# Editing a nanobody against a Hint domain-containing protein

The target was a Hedgehog/Intein (Hint) domain-containing protein from Roseobacteraceae.

Target sequence: MDTQHKLVTRDHGLQPILRVSRTRLLRSDLQTHPEFAPVVIPPDAFGPSIPGHHVRLSPNSLVLYRSPRAELYYGTNEVLVPGTVLADPMPLRRPGDSTFVYTQILMQRHELLCVEGMWVGSLFVADFNAVCADEDPKIAAALGAGPAVAARPVLTQAEARALVDQDLGKAQPDLLRDAPKHTP

Starting nanobody, numbered sequentially along the chain: QLQLVETGGGLVKPGGSLRLSCVVSGFNVGYRIMAWVRQAPGKELEWVSTIEPGGLGTYYEDSVRGRFTISTDNAKNTLYLQMSSLKPEDTAVYYCARTELYDDDGSGRKFPWGQGTQVTVSS

The two are predicted to dock like this:
Amino acid sequence: MDTQHKLVTRDHGLQPILRVSRTRLLRSDLQTHPEFAPVVIPPDAFGPSIPGHHVRLSPNSLVLYRSPRAELYYGTNEVLVPGTVLADPMPLRRPGDSTFVYTQILMQRHELLCVEGMWVGSLFVADFNAVCADEDPKIAAALGAGPAVAARPVLTQAEARALVDQDLGKAQPDLLRDAPKHTP
Amino acid sequence: QLQLVETGGGLVKPGGSLRLSCVVSGFNVGYRIMAWVRQAPGKELEWVSTIEPGGLGTYYEDSVRGRFTISTDNAKNTLYLQMSSLKPEDTAVYYCARTELYDDDGSGRKFPWGQGTQVTVSS
């Protein structure tokens, strides 16, 4: 096996990993910044056994979401939604629940990576938060401005919430104009 | 114990067909993203095909699209690659892989690849 680590990506096959970034968060960090707590994707959120068990993601993770309704609004039936739309943050109930490690994968392009049957975005430079302030200058220089183009349209939390709620039948009636799917 | 065992390789003439099998133990192939990758002599590893859980999508490298078909048999916990219209450039060791990022439970484990099966396409 090649000593250079590679992952299968949805769009470009086997691609090398440029950097693995691991961020440790302590309970004290999450008490100060509860918005950094992981979200927990339940089993079957994307269909039977997708995922097959609970999956923890950072709240800033972008997850591929497929929706025919998205094609009407965004020109494609595949969009990226924030993890916070897909699940609530994990509650911190006990002192023993205190340490989380987020792993982020930097690649040359923004790629979709496989996590428990889901496609999750690699590190997108615009998603980098203050927790990664010690970013490697050599990597930053090699990327320049970084990958500015996301693998799919990235929805805001509000856009993603509205889309997901409509697909689940929770949307408000008559949200503006809903065209029939098969108009001549 | 996670284990993937590839079989079904062999020597075949151009235009021939083979079906590769990957028998898996330790997890259910029908609920994971599974892939075939290959390595020709002296070349880097090349992705061939990916299948999503429940058959939600299948994806192929351009040079094999229309000739190769990836599938699963959940009852046998087996991943398949049906190869037809084989060409000399398909000669490689083929590996079945669970290519998901490993679960970061603090162990740092990576999901294994199989040992591979040799496919040789030669006149």

All structures and binding outcomes here are in silico predictions from a model's assessment of the interface, not measurements.

## Round 1: T99V

With T99V in CDR3, computed binding went up over the starting design, and this variant became the reference. Both side chains rested against target V8, but valine replaced a hydroxyl with a methyl, probably a better match for that nonpolar neighbour. The pose also shifted, and binder T50 lost its contact with target W119.

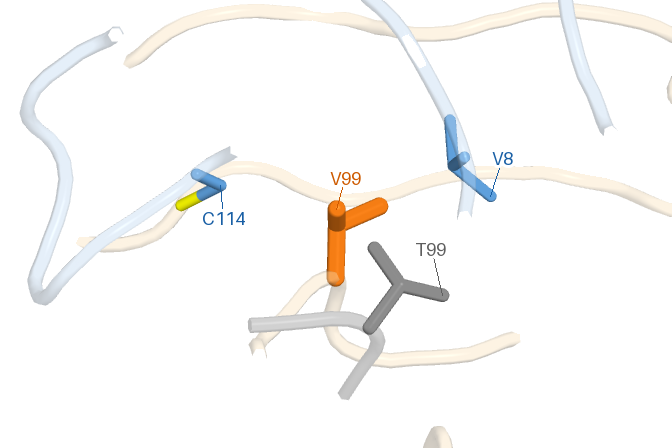
T99V beside target V8 and C114, with the old side chain gray, the new one orange and target residues blue. The close-ups each come from a single predicted structure, whose polar contacts are dashed; some don't hold up in repeat predictions, and the text doesn't count them.

## Round 2: E52L

The CDR2 edit E52L made predicted binding far weaker. Glutamate had formed salt bridges with target R10 and R66, and both hydrogen-bonded to and lay against target W119. Leucine offers neither charge nor a side-chain hydrogen bond, which may explain why the variant could not be placed reliably.

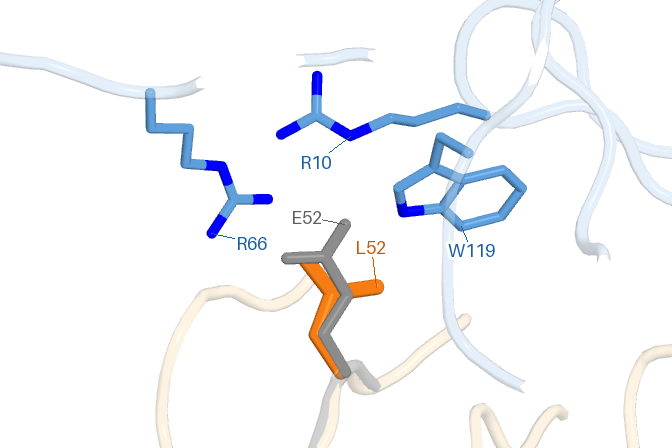
E52L overlaid on the reference pose, with target R10, R66 and W119.

## Round 3: L56E

L56E, also in CDR2, left computed binding about level and was not kept. A backbone hydrogen bond to target R66 gave way to contact with target H182 and a hydrogen bond to the T183 backbone. Binder L101 also gained contact with target L113, but the exchanges brought no clear net benefit.

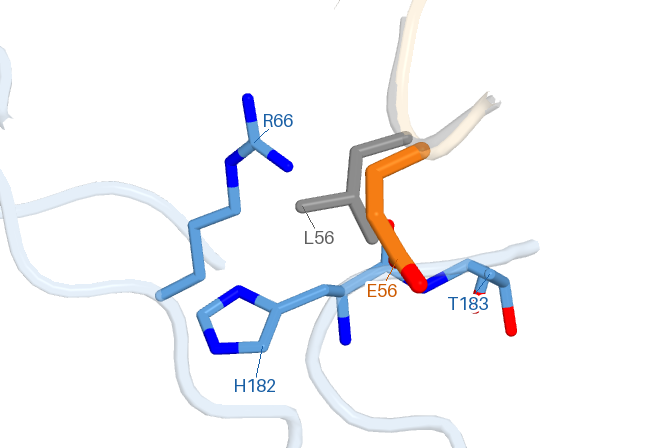
L56E with target R66, H182 and T183.

## Round 4: E100S

E100S in CDR3 underperformed the reference in silico. Glutamate and serine both only grazed target L7 and C114, so the contacts did not explain the drop.

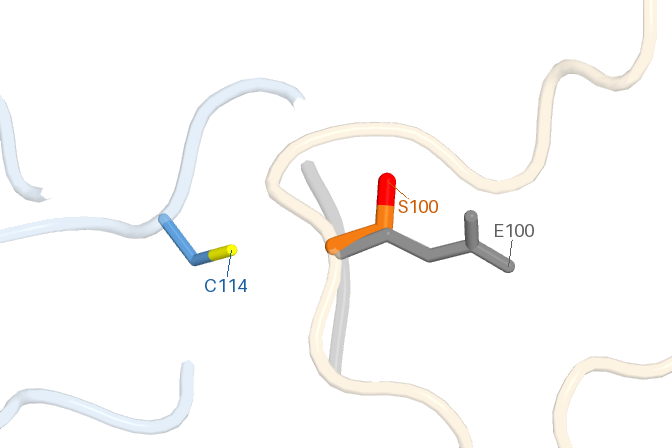
E100S beside target C114.

## Round 5: R32H, I33V and E52R

Combining R32H and I33V in CDR1 with E52R sent computed binding sharply down and left no dependable pose. In the reference, binder R32 brushed target E116, while binder I33 sat against target C114, G117 and W119. E52R was a plausible culprit, since it put a positive charge where two target arginines had paired with a negative one, but its effect was not isolated.

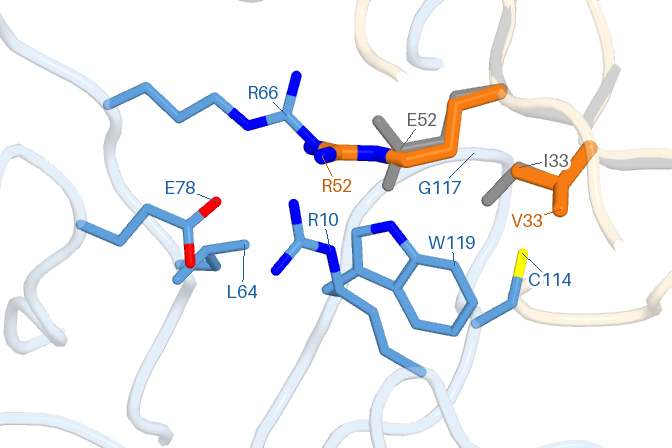
E52R and I33V overlaid on the reference pose, near target R10, R66, C114 and W119.

## Round 6: R32N, V99Y and E100I

Predicted binding was much weaker with R32N, V99Y and E100I together, and the binder's placement became uncertain. Binder R32 and E100 had made only light contacts, whereas V99 leaned on target V8. Tyrosine may have been too bulky there, though either accompanying edit could have contributed.

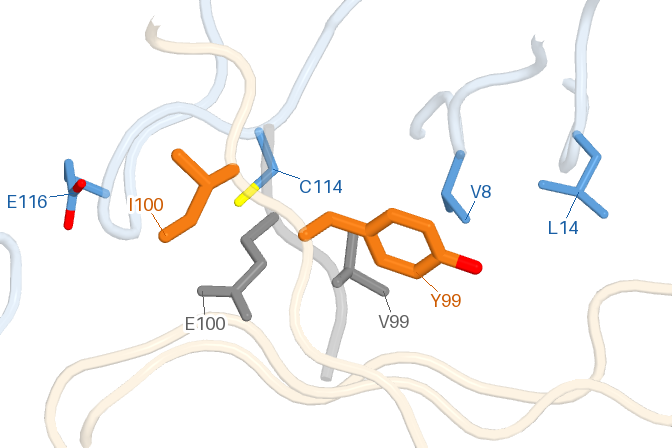
V99Y and E100I with target V8, L14, C114 and E116.

## Round 7: T50I

The single CDR2 edit T50I underperformed by a wide margin in silico. Threonine had only skimmed target V8, and the variant gave no trustworthy pose for comparison. The site may lack room for isoleucine, or the hydroxyl may support the nanobody's own structure; the contacts did not settle it.

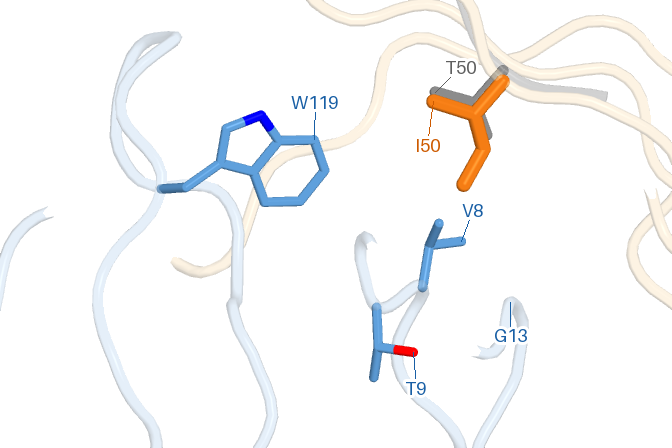
T50I with target V8, T9, G13 and W119.

## Round 8: K110R

Computed binding hardly moved with K110R in CDR3, so the reference stayed. Lysine had lain against target L7, while arginine just reached target H5. The edit preserved the positive charge, and the lost contact apparently mattered little.

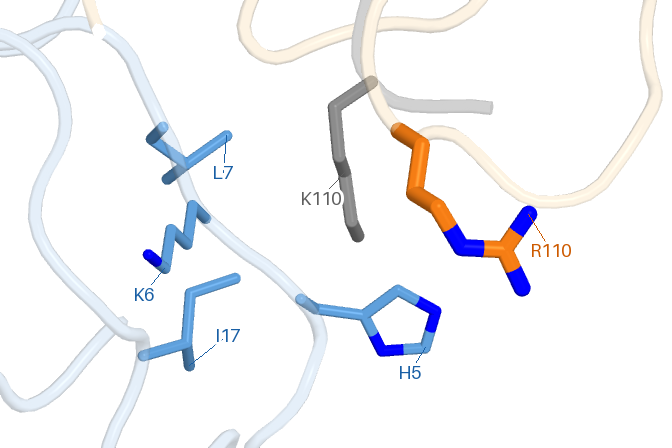
K110R with target H5, K6, L7 and I17.

## Round 9: I33K

I33K caused a steep fall in computed binding. Isoleucine had covered target C114, G117 and W119, and with lysine no reliable arrangement emerged. Burying a charge against this largely nonpolar patch would probably cost hydration without enough compensation.

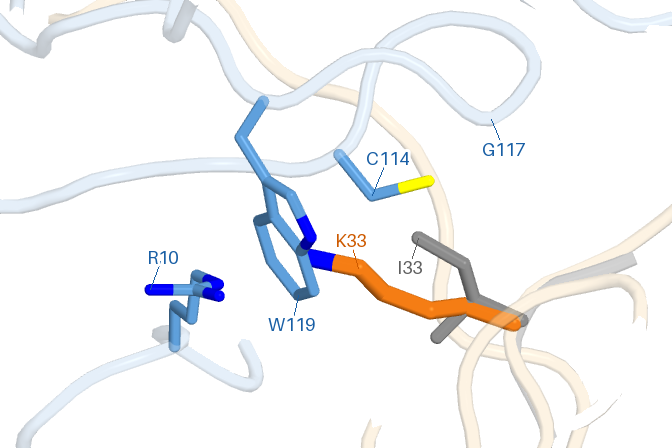
I33K overlaid on the reference pose, with target R10, C114, G117 and W119.

## Round 10: R109P

R109P in CDR3 outperformed the reference in silico and was carried forward alongside T99V. Arginine had no consistent partner, but proline nestled among target L7, I17, V20 and I105. Its compact nonpolar ring likely suited that hydrophobic cluster and may also have stiffened the loop. Elsewhere, binder V37 met target L14, binder E100 met target E116, and binder L101 traded target I105 for L113.

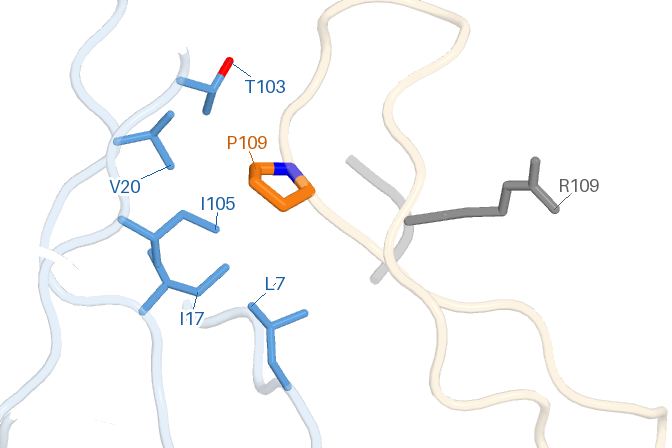
R109P with target L7, I17, V20, T103 and I105, the old binder overlaid on the new pose.

## Round 11: Y31I

With Y31I in CDR1, predicted binding was essentially unchanged, and the edit was not retained. Tyrosine had contacted target P48 and S49, while isoleucine kept only S49. This target loop did not seem to need an aromatic partner.

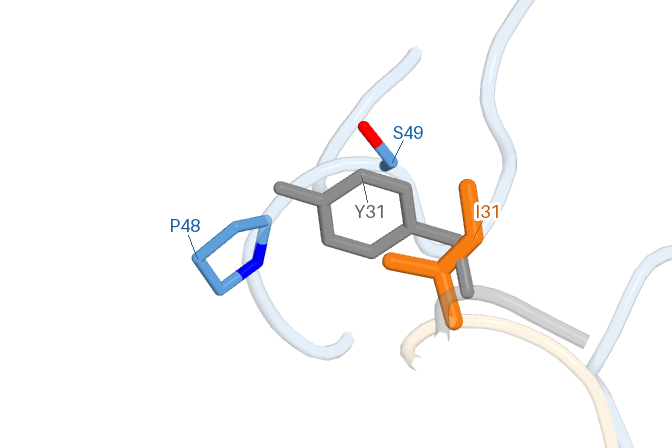
Y31I beside target P48 and S49.

## Round 12: R32M, G106E and F111Y

Computed binding went down when R32M was joined by the CDR3 edits G106E and F111Y. Binder positions 32 and 106 lost faint contacts with target E116 and R22, respectively. Tyrosine at 111 kept target L7 and V8 and hydrogen-bonded to the V8 backbone, but lost L14. Binder W47 picked up target V8, and binder L101 exchanged target L113 for I105 and V115. With so much changing, no single edit could be blamed.

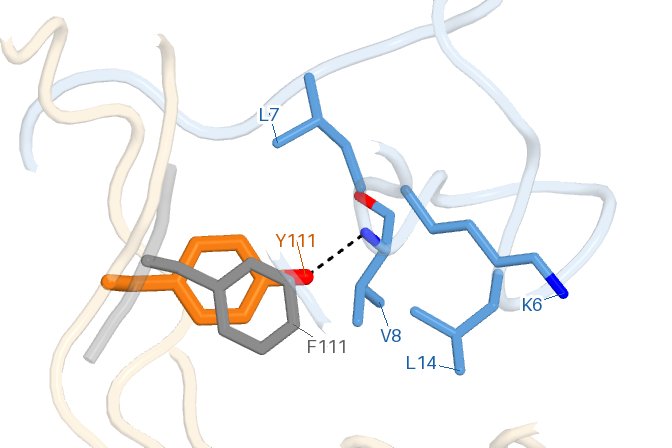
F111Y with target K6, L7, V8 and L14.

## Round 13: F111D

F111D alone weakened predicted binding. Phenylalanine had spanned target L7, V8 and L14, whereas aspartate only grazed target H5, presumably a poor substitute on a hydrophobic surface. Binder L101 and Y102 gained contacts, but V99 and E100 lost some, and the salt bridge from binder D103 to target R22 disappeared.

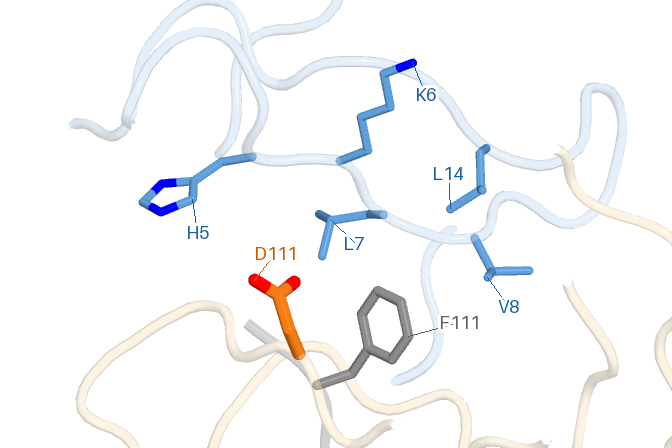
F111D with target H5, K6, L7, V8 and L14.

## Round 14: F111V

F111V heavily underperformed the reference in silico. Valine still touched target L7 but no longer reached V8 or L14, suggesting that the position needed the ring's reach as well as its hydrophobicity. The contacts did not explain why valine fared worse than aspartate.

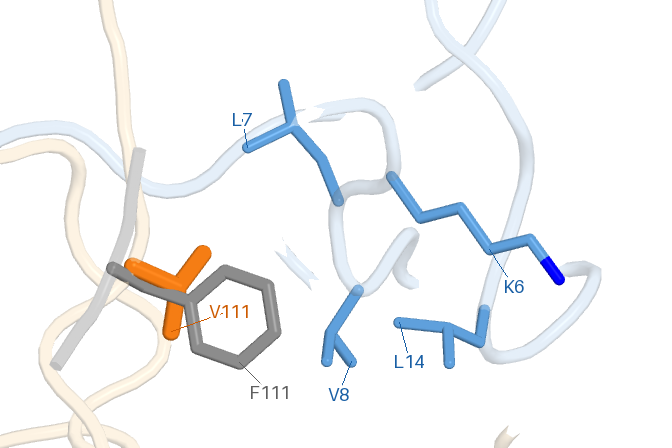
F111V with target K6, L7, V8 and L14.

## Round 15: Y31K, Y59F and L101I

Predicted binding was stronger with Y31K, Y59F and L101I, one edit in each CDR, and all three entered the reference. Lysine at 31 kept target S49 but not P48. Phenylalanine at 59 gave up a hydrogen bond to target R10, and binder P53 lost contact with target I50. Isoleucine at 101, like leucine, sat against target L7 and L113 and formed a backbone-to-backbone hydrogen bond with target C114.

Beta-branched isoleucine favors an extended backbone, which might suit pairing with that target strand. Still, the contacts showed no obvious gain, and no edit could be credited alone.

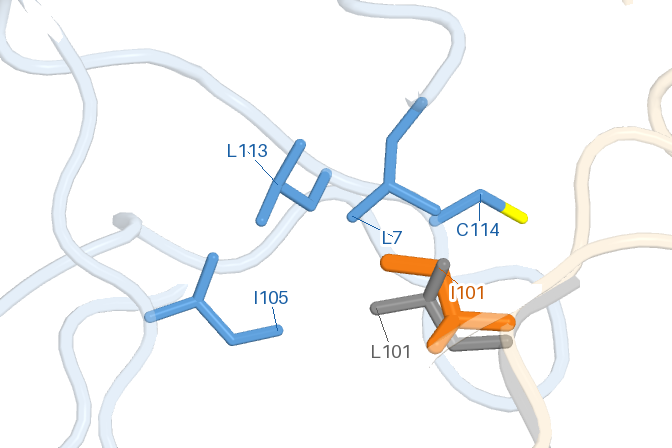
L101I with target L7, I105, L113 and C114.

## Round 16: V99Y, I101F and G108E

The CDR3 edits V99Y, I101F and G108E together drove computed binding far down, leaving the pose unresolved. Binder V99 had fitted against target V8 and C114, binder I101 lay on target L7 and L113, and binder G108 brushed target R22. Two added rings may have crowded this surface. V99Y also featured in round 6, which made it a suspect, but it was never tested alone.

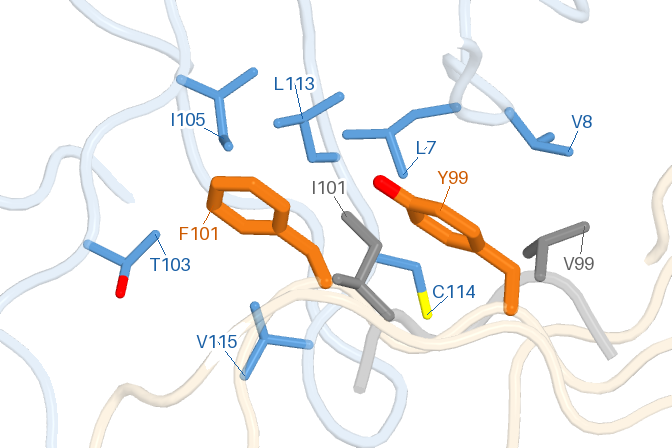
I101F and V99Y near target L7, V8, I105, L113 and C114.

## The final design

The round 15 variant was the best overall. It carried Y31K, Y59F, T99V, L101I and R109P, and its predicted binding was far stronger than the starting design's, with a confidently modelled interface.

Final sequence: QLQLVETGGGLVKPGGSLRLSCVVSGFNVGKRIMAWVRQAPGKELEWVSTIEPGGLGTFYEDSVRGRFTISTDNAKNTLYLQMSSLKPEDTAVYYCARVEIYDDDGSGPKFPWGQGTQVTVSS

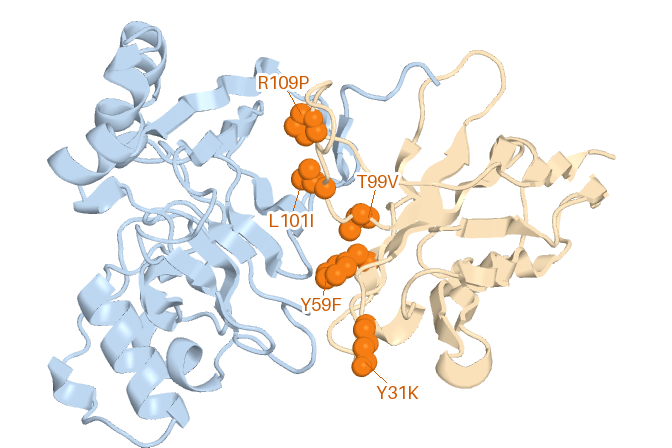
The final complex, with the target pale blue, the binder pale orange and side chains that differ from the start as orange spheres.

## What this target wants from a binder

The predictions favored well-fitted nonpolar CDR3 side chains over the target's hydrophobic strands. Binder V99 covered target V8 and C114, binder P109 met target L7, I17, V20 and I105, and binder F111 spanned target L7, V8 and L14. Isoleucine or leucine at binder position 101 combined packing with backbone pairing to target C114, while CDR1 supplied the nonpolar I33 beside target W119.

Among polar positions, the clearest preference was for glutamate at binder 52, facing target R10, R66 and W119. The final model also paired binder E44 with target K6 and binder D103 with target R22, and set framework V37, L45 and W47 around target L14, though none of these was edited. Binder positions 31, 56 and 110 tolerated the substitutions tried.

On the binder, the predictions argued against losing the charge at 52, and against lysine at 33, isoleucine at 50, serine at 100 or a small side chain at 111. More tentatively, they favored keeping aromatic rings out of positions 99 and 101.